User: The target is a monooxygenase from Actinomycetota, possibly just one domain of it.

Target sequence: MTDRHVKMVGPVVRGMDADLAEAVIEAVEIDNPGAQVHVDDRGGYIRVSVPQRCRLTQTSLEEALGRPFPLAQLEPSLSAFAGRMNLTDDEIVWYLDRED

Starting minibinder: SIFSSPEEAKEKVRELIKRVGEEEMEFLANALQVLIDLGTDPEEDYDPSLAFRGIVRVAERYNIDLDELLRIVLVYAYSQRPTENVRRVFEELN

Folding the sequences together gives this model.
Amino acid sequence: MTDRHVKMVGPVVRGMDADLAEAVIEAVEIDNPGAQVHVDDRGGYIRVSVPQRCRLTQTSLEEALGRPFPLAQLEPSLSAFAGRMNLTDDEIVWYLDRED
Amino acid sequence: SIFSSPEEAKEKVRELIKRVGEEEMEFLANALQVLIDLGTDPEEDYDPSLAFRGIVRVAERYNIDLDELLRIVLVYAYSQRPTENVRRVFEELN
Repeated sequence: MTDRHVKMVGPVVRGMDADLAEAVIEAVEIDNPGAQVHVDDRGGYIRVSVPQRCRLTQTSLEEALGRPFPLAQLEPSLSAFAGRMNLTDDEIVWYLDRED
Repeated sequence: SIFSSPEEAKEKVRELIKRVGEEEMEFLANALQVLIDLGTDPEEDYDPSLAFRGIVRVAERYNIDLDELLRIVLVYAYSQRPTENVRRVFEELN
């Protein structure tokens, strides 16, 4: 652990919409089974990260919110992210950049 | 200095809030805090481009010069509950 740095990836979400932020956390937990999910609450925003690859699906987000929520509506609440981001209609994936 | 006087700075903040509304102003302040915090944390490999693009979108929507918008939002963020890094940036520029 101390010699091997595992790079973390994932979204930074505005903390002002607490229901949405909590739903993102829950959805990331669902969509990344077995992964160590790190949540760092900075008050105005929340950093959510997992090792190497973080997946967030529309299905899991809608289940956590209890209502329909297209992923495009999440974008105004995403302030930043770690890693590279690939957004489709159904999911967002954060992943590691190649080392070279 | 960001503005010529404290009175000018307060007037600019009031004008911006009237123009964009309180919710947009809170978004701008939070986005700027994210930009500053992630830009000054050397241990984090974060891409704050979404926060920056969000600020640019507001500037474009309301036809506000981006540099002027950032200066006014920094004054506003400092007047609220600034993070330590936001406080430092404000104080360094003044």

Expert: The structures and binding outcomes here are all computed predictions, with no experimental measurements behind them.

User: Quick sanity check on the first binder mutant, valine 34 to glutamine with tyrosine 46 to histidine: gain, loss, or wash?

Expert: A predicted loss. In the starting binder, Val34 on helix 2 packs against the target's Tyr45 and Ser79, while Tyr46, in the following loop, lies against the target's Val12, Arg47, Phe81 and Ala82. The mutant has no reliable bound pose. Both swaps trade hydrophobic surface for polarity, but their effects can't be separated here.

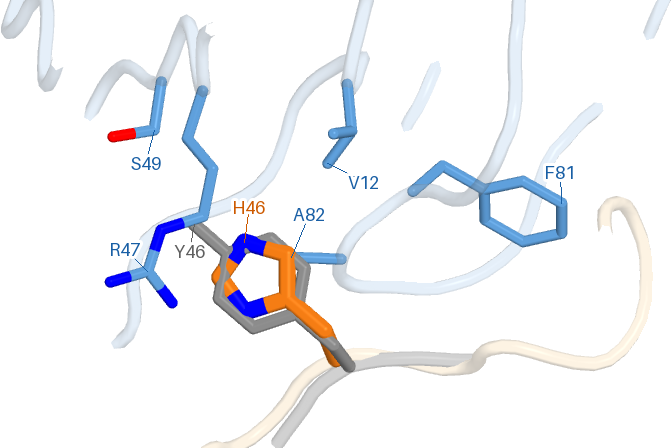
Tyrosine 46 to histidine, with the old side chain gray, the new one orange, and target residues including Val12, Arg47 and Phe81 blue. Throughout, dashed lines are the polar contacts of just the one model drawn; a bond that most other predictions lack is treated as absent in the text.

User: Could phenylalanine 27 to leucine, with leucine 50 to phenylalanine, cost the binder some of its grip?

Expert: No, the predicted grip stays about as before. On helix 2, Leu27 keeps the phenylalanine's contact with the target's Arg14 and adds Met16. On helix 3, Phe50 keeps the leucine's contacts with the target's Leu78, Ser79 and Phe81 and adds Met85. The extra contacts bring no net benefit, so the starting design remains the running best.

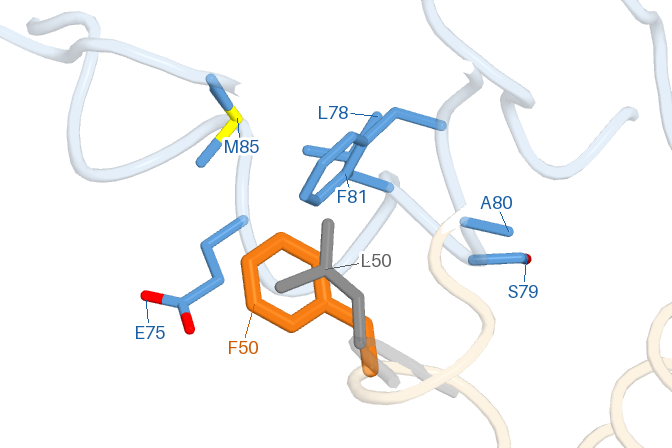
Leucine 50 to phenylalanine, beside the target's Leu78, Ser79, Phe81 and Met85.

User: Asparagine 30 to aspartate: keep or toss, binding-wise?

Expert: Keep; predicted binding improves. Asn30, on helix 2, rests against the target's Met16. Asp30 instead packs against the target's Arg14 and forms a salt bridge with it. The two side chains are nearly the same shape, so the negative charge is the likely reason. This mutant becomes the running best.

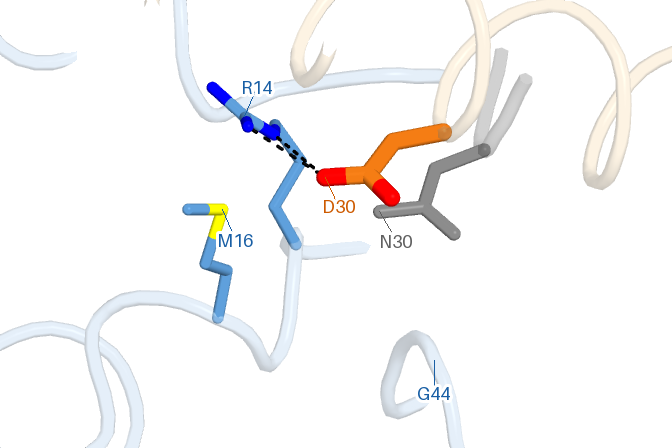
Asparagine 30 to aspartate, with the target's Arg14, Met16 and Gly44.

User: Is aspartate 37 to leucine likely to hurt the interaction?

Expert: Yes, it is predicted to hurt badly. Asp37, further along helix 2, packs against the target's Tyr45 and hydrogen-bonds to it. Leucine's side chain cannot make that bond, which may be why no dependable pose emerges. Asp37 stays.

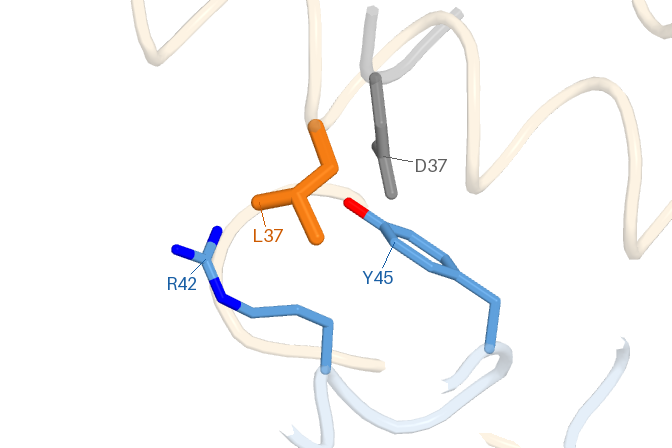
Aspartate 37 to leucine, near the target's Arg42 and Tyr45.

User: Tyrosine 46 to arginine: gain, loss, or wash?

Expert: A large predicted loss, with no convincing placement on the target. The tyrosine ring covers the target's Val12, Phe81 and Ala82 and lies against its Arg47. Arginine probably suits that patch poorly because it gives up the ring and brings positive charge toward another arginine.

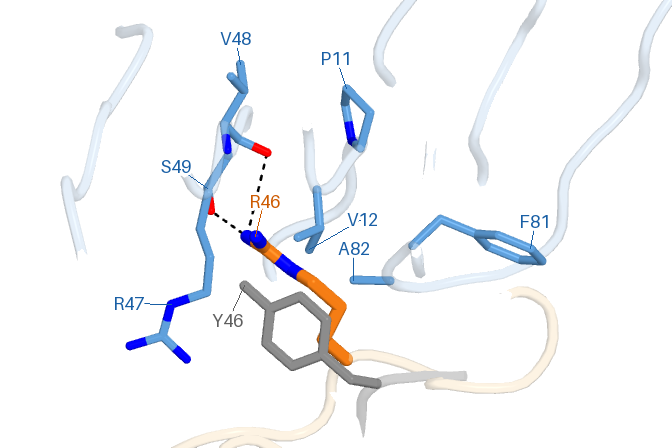
Tyrosine 46 to arginine, among the target's Val12, Arg47, Phe81 and Ala82.

User: Could aspartate 30 to glutamine, with proline 48 to asparagine, weaken the grip?

Expert: Yes, the predicted grip loosens sharply, and the pose becomes uncertain. Neutral glutamine cannot keep Asp30's salt bridge to the target's Arg14. Pro48 only grazes the target's Ser79 and Ala80, though it may stiffen the binder's loop. Either swap could be responsible, and neither is kept.

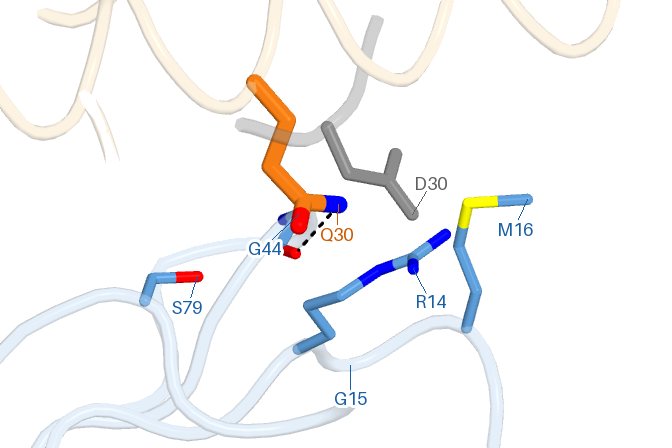
Aspartate 30 to glutamine, near the target's Arg14, Met16 and Ser79.

User: Leucine 38 to valine plus tyrosine 46 to glycine: keep or toss?

Expert: Toss; predicted binding is far worse, with no trustworthy pose. Leu38, on helix 2, only brushes the target's Arg47 and Ala80, whereas glycine removes the whole ring that sits on the target's Val12, Arg47, Phe81 and Ala82. That makes position 46 the likelier cause, though this pair can't establish it.

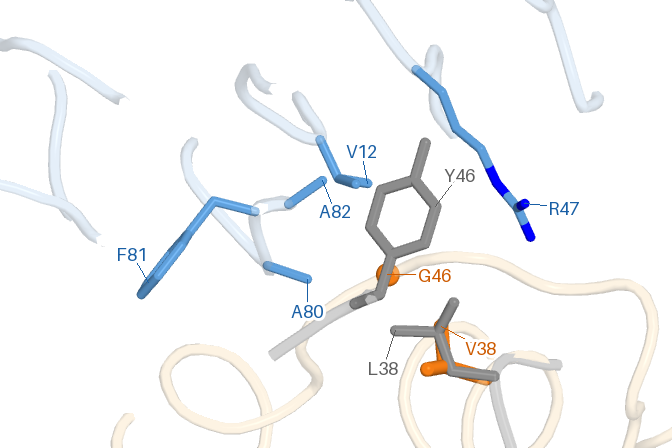
Tyrosine 46 to glycine and leucine 38 to valine, laid onto the earlier design's pose beside the target's Val12, Arg47, Ala80 and Phe81.

User: Would proline 42 to asparagine hurt the interaction?

Expert: No, it is predicted to help. Neither residue makes steady contact with the target from this loop position, but the binder's neighboring Glu43 gains a salt bridge to the target's Arg47. Removing proline's backbone constraint may let the loop present that glutamate better. Asn42 joins Asp30 in the running best.

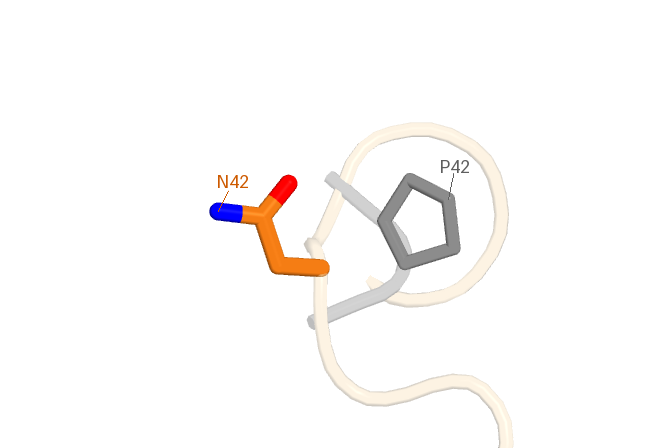
Proline 42 to asparagine, with no target residue close enough to be drawn.

User: Quick check on glutamate 26 to leucine: gain, loss, or wash?

Expert: A wash, as modelled. In the running best, Glu26 on helix 2 makes only glancing contact with the target's Arg14 and Met16. Leucine packs against Met16, a reasonable hydrophobic match, but that apparently adds little. Glu26 stays.

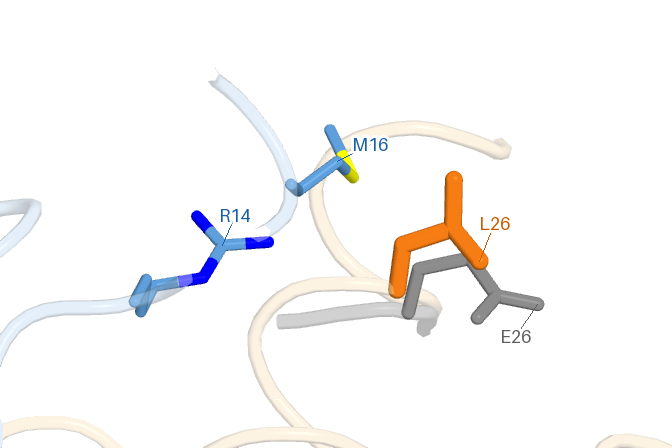
Glutamate 26 to leucine, beside the target's Arg14 and Met16.

User: Could phenylalanine 27 to asparagine cost some grip?

Expert: Yes, the modelled grip loosens. Asn27 still packs against the target's Arg14, but the binder's Asp30 loses its salt bridge to that arginine. Aromatic rings pair well with arginine's flat, charged end, so Phe27 may help hold it where Asp30 can reach.

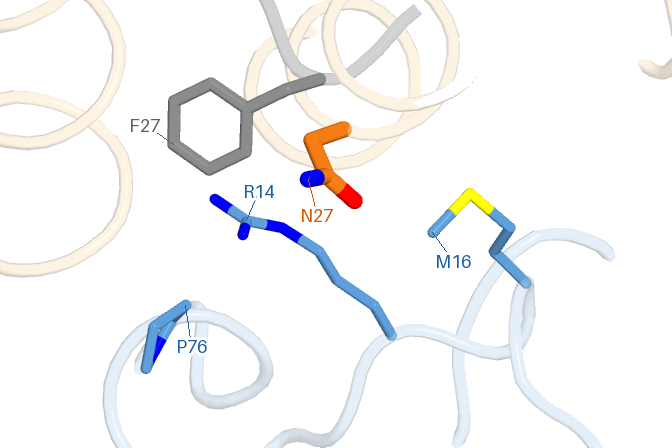
Phenylalanine 27 to asparagine, with the target's Arg14, Met16 and Pro76.

User: Glutamate 43 to histidine: keep or toss?

Expert: Toss; computed binding worsens. His43 packs against the target's Arg47 and hydrogen-bonds to it, but the glutamate's salt bridge is gone. A mostly neutral ring seems a poorer partner for this arginine than a negative charge.

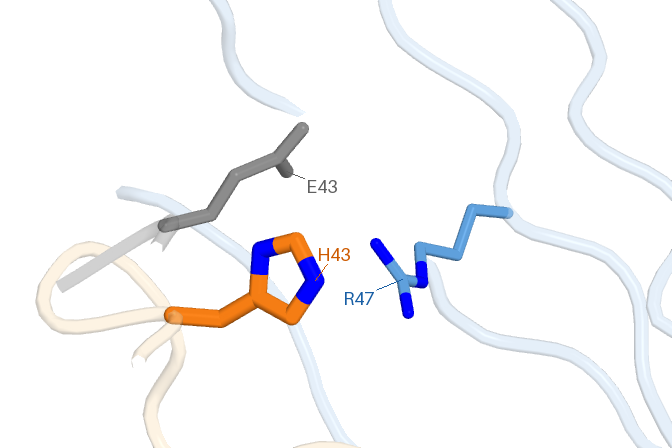
Glutamate 43 to histidine, next to the target's Arg47.

User: Is phenylalanine 27 to leucine, by itself this time, likely to hurt?

Expert: Yes, the prediction is that it hurts. Leu27 touches the target's Arg14 and Met16, but the binder's Asp30 stops packing against Arg14, so hydrophobicity alone doesn't seem to replace the ring. The earlier mutant with this swap came out level, but it also carried Phe50 and lacked Asp30 and Asn42.

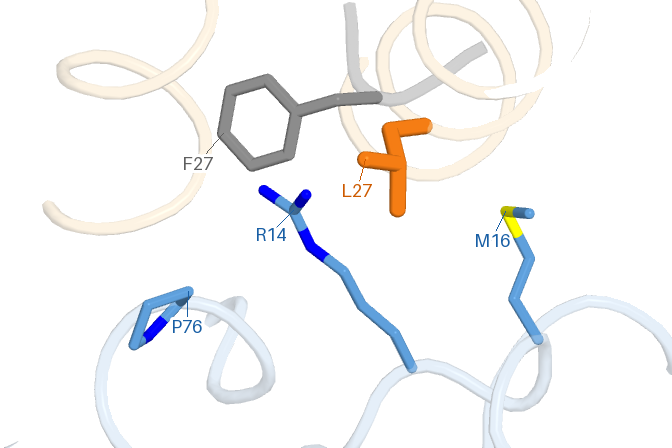
Phenylalanine 27 to leucine, with the target's Arg14, Met16 and Pro76.

User: Tyrosine 46 to lysine: gain, loss, or wash?

Expert: A large computed loss, and the binder finds no reliable pose. Lysine's slender chain probably cannot cover the target's Val12, Phe81 and Ala82 as the ring does, and its positive tip would be near the target's Arg47.

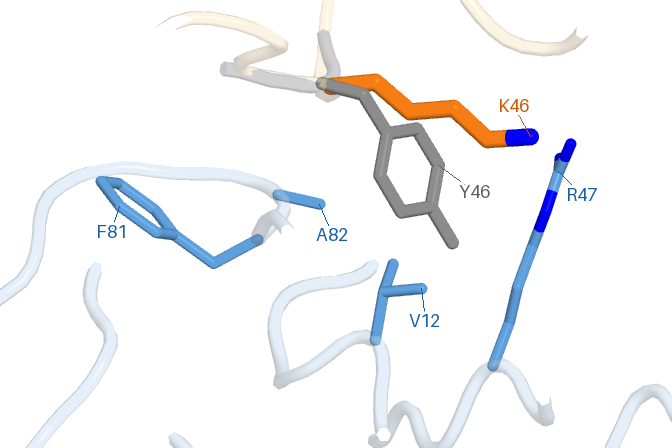
Tyrosine 46 to lysine, laid onto the earlier design's pose among the target's Val12, Arg47, Phe81 and Ala82.

User: Could aspartate 47 to methionine loosen the binder's hold?

Expert: Yes, the predicted hold is far weaker, with no credible bound arrangement. The binder's Asp47 packs against the target's Phe81, and their backbones hydrogen-bond. Methionine could in principle do both, so the contacts don't explain this result. Aspartate may help shape the loop leading into helix 3.

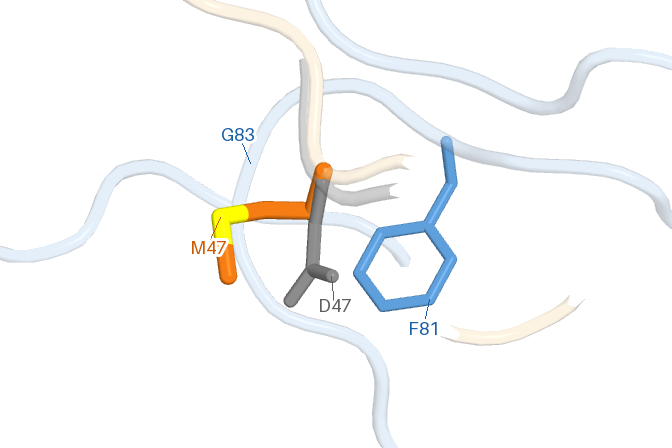
Aspartate 47 to methionine, beside the target's Phe81 and Gly83.

User: Valine 34 to glutamine, now on its own: keep or toss?

Expert: Toss; predicted binding falls steeply and the pose is no longer dependable. In the running best, Val34 nestles against the target's Val12, Tyr45 and Ser79. Glutamine is longer and polar, so it likely crowds a spot suited to a compact hydrophobic group. This swap is damaging even with Tyr46 intact.

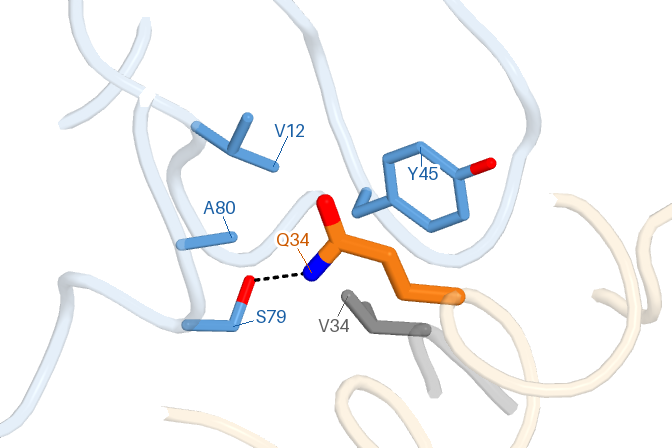
Valine 34 to glutamine, among the target's Val12, Tyr45, Ser79 and Ala80.

User: Would phenylalanine 27 to glutamine harm the interaction?

Expert: Yes, it is expected to. Gln27 still lies against the target's Arg14, but the binder's Asp30 loses its packing there. Asparagine, leucine and glutamine each disturb an Asp30 contact, which supports the idea that the ring helps position the arginine.

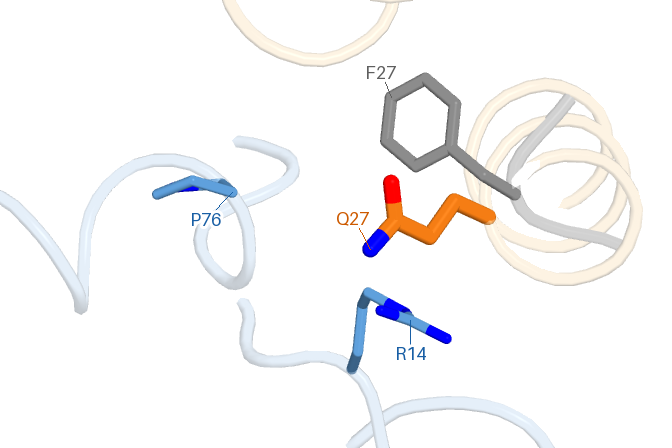
Phenylalanine 27 to glutamine, with the target's Arg14 and Pro76.

User: Tyrosine 46 to arginine again, now with Asn42 in place: gain, loss, or wash?

Expert: A predicted loss, though milder than before, and this time there is a pose to inspect. Arg46 packs against the target's Arg47, Phe81 and Ala82, but misses Val12 and puts like charges close together. The binder's Asp41 and Glu43 lose their salt bridges to the target's Arg42 and Arg47 respectively, and its Asp45 loses a backbone hydrogen bond to the target's Gly83. A new contact between the binder's Glu44 and the target's Met8 doesn't compensate. Repulsion plausibly unsettles the whole loop.

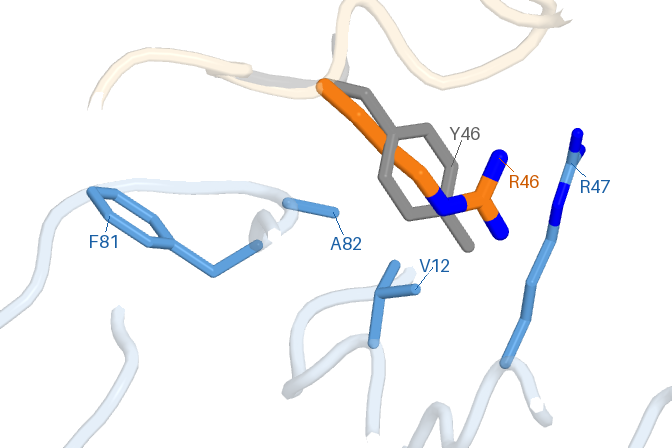
Tyrosine 46 to arginine, with the target's Val12, Arg47, Phe81 and Ala82.

User: Could leucine 50 to proline cost the binder some grip?

Expert: No, the predicted grip tightens. Pro50 keeps the leucine's contacts with the target's Ser79 and Phe81 and trades Leu78 for Ala80. Proline often disrupts helices but is well tolerated at their beginnings, as here in helix 3. Its compact ring may sit more snugly on the target's strand and steady the nearby backbone. Pro50 enters the running best.

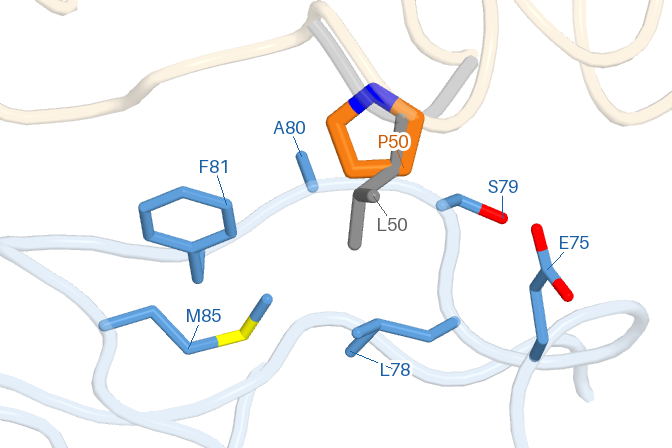
Leucine 50 to proline, beside the target's Leu78, Ser79, Ala80 and Phe81.

User: Glutamine 33 to glutamate with aspartate 41 to glutamate: keep or toss?

Expert: Keep; modelled binding improves. Both sit on helix 2. Glu33 packs against the target's Tyr45, as the glutamine does. Asp41 forms a salt bridge with the target's Arg42, while the longer Glu41 reaches both Arg42 and Arg47. The binder's Val34 also regains packing against the target's Val12. Extra reach and negative charge plausibly suit this arginine-rich surface, but neither swap can be credited alone. Both go into the running best.

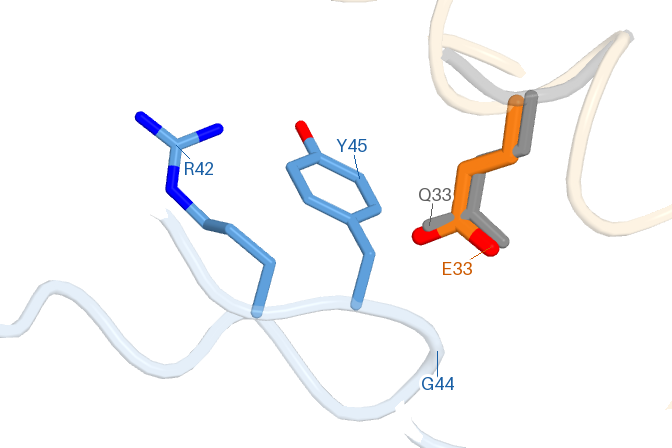
Glutamine 33 to glutamate, near the target's Arg42, Gly44 and Tyr45.

User: Which design comes out best overall?

Expert: That last mutant, which carries Asp30, Glu33, Glu41, Asn42 and Pro50. It is predicted to bind far better than the starting design, and its interface is modelled with confidence.

Final sequence: SIFSSPEEAKEKVRELIKRVGEEEMEFLADALEVLIDLGTENEEDYDPSPAFRGIVRVAERYNIDLDELLRIVLVYAYSQRPTENVRRVFEELN

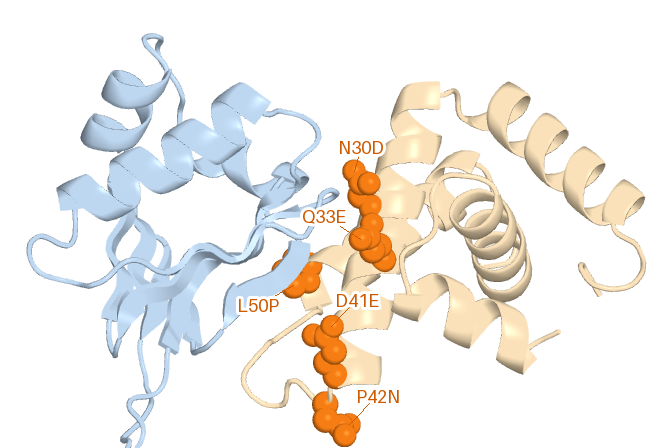
The whole final complex, with the target pale blue, the binder pale orange, and side chains that differ from the start as orange spheres.

User: What does this target want from a binder?

Expert: The predictions favor a hydrophobic center flanked by acidic side chains. At the center, they favor tyrosine at binder position 46, over the target's Val12, Arg47, Phe81 and Ala82, and a compact valine at 34, against its Val12, Tyr45 and Ser79. The binder's Asp47 and Ala51 form backbone hydrogen bonds with the target's Phe81 and Ser79, and proline fits well between them at 50.

Around that center, the target's positive residues call for negative partners. Its Arg14 pairs with the binder's Asp30, apparently helped by an aromatic ring at 27. Its Arg42 and Arg47 are met by the binder's Asp37, Glu41 and Glu43, with Asp37 also hydrogen-bonding to the target's Tyr45 and Glu33 packing against it. The target's Lys7 pairs with the binder's Asp45. Asparagine is favored over proline at binder position 42, probably through the loop's shape.

The predictions argue against positive charge at binder position 46, a long polar side chain at 34, losing the ring at 27, and replacing the acids at 30, 37, 43 or 47 with neutral residues, though the change at 30 appears only in a pair. Extra hydrophobic contact with the target's Met16 brings no predicted gain by itself.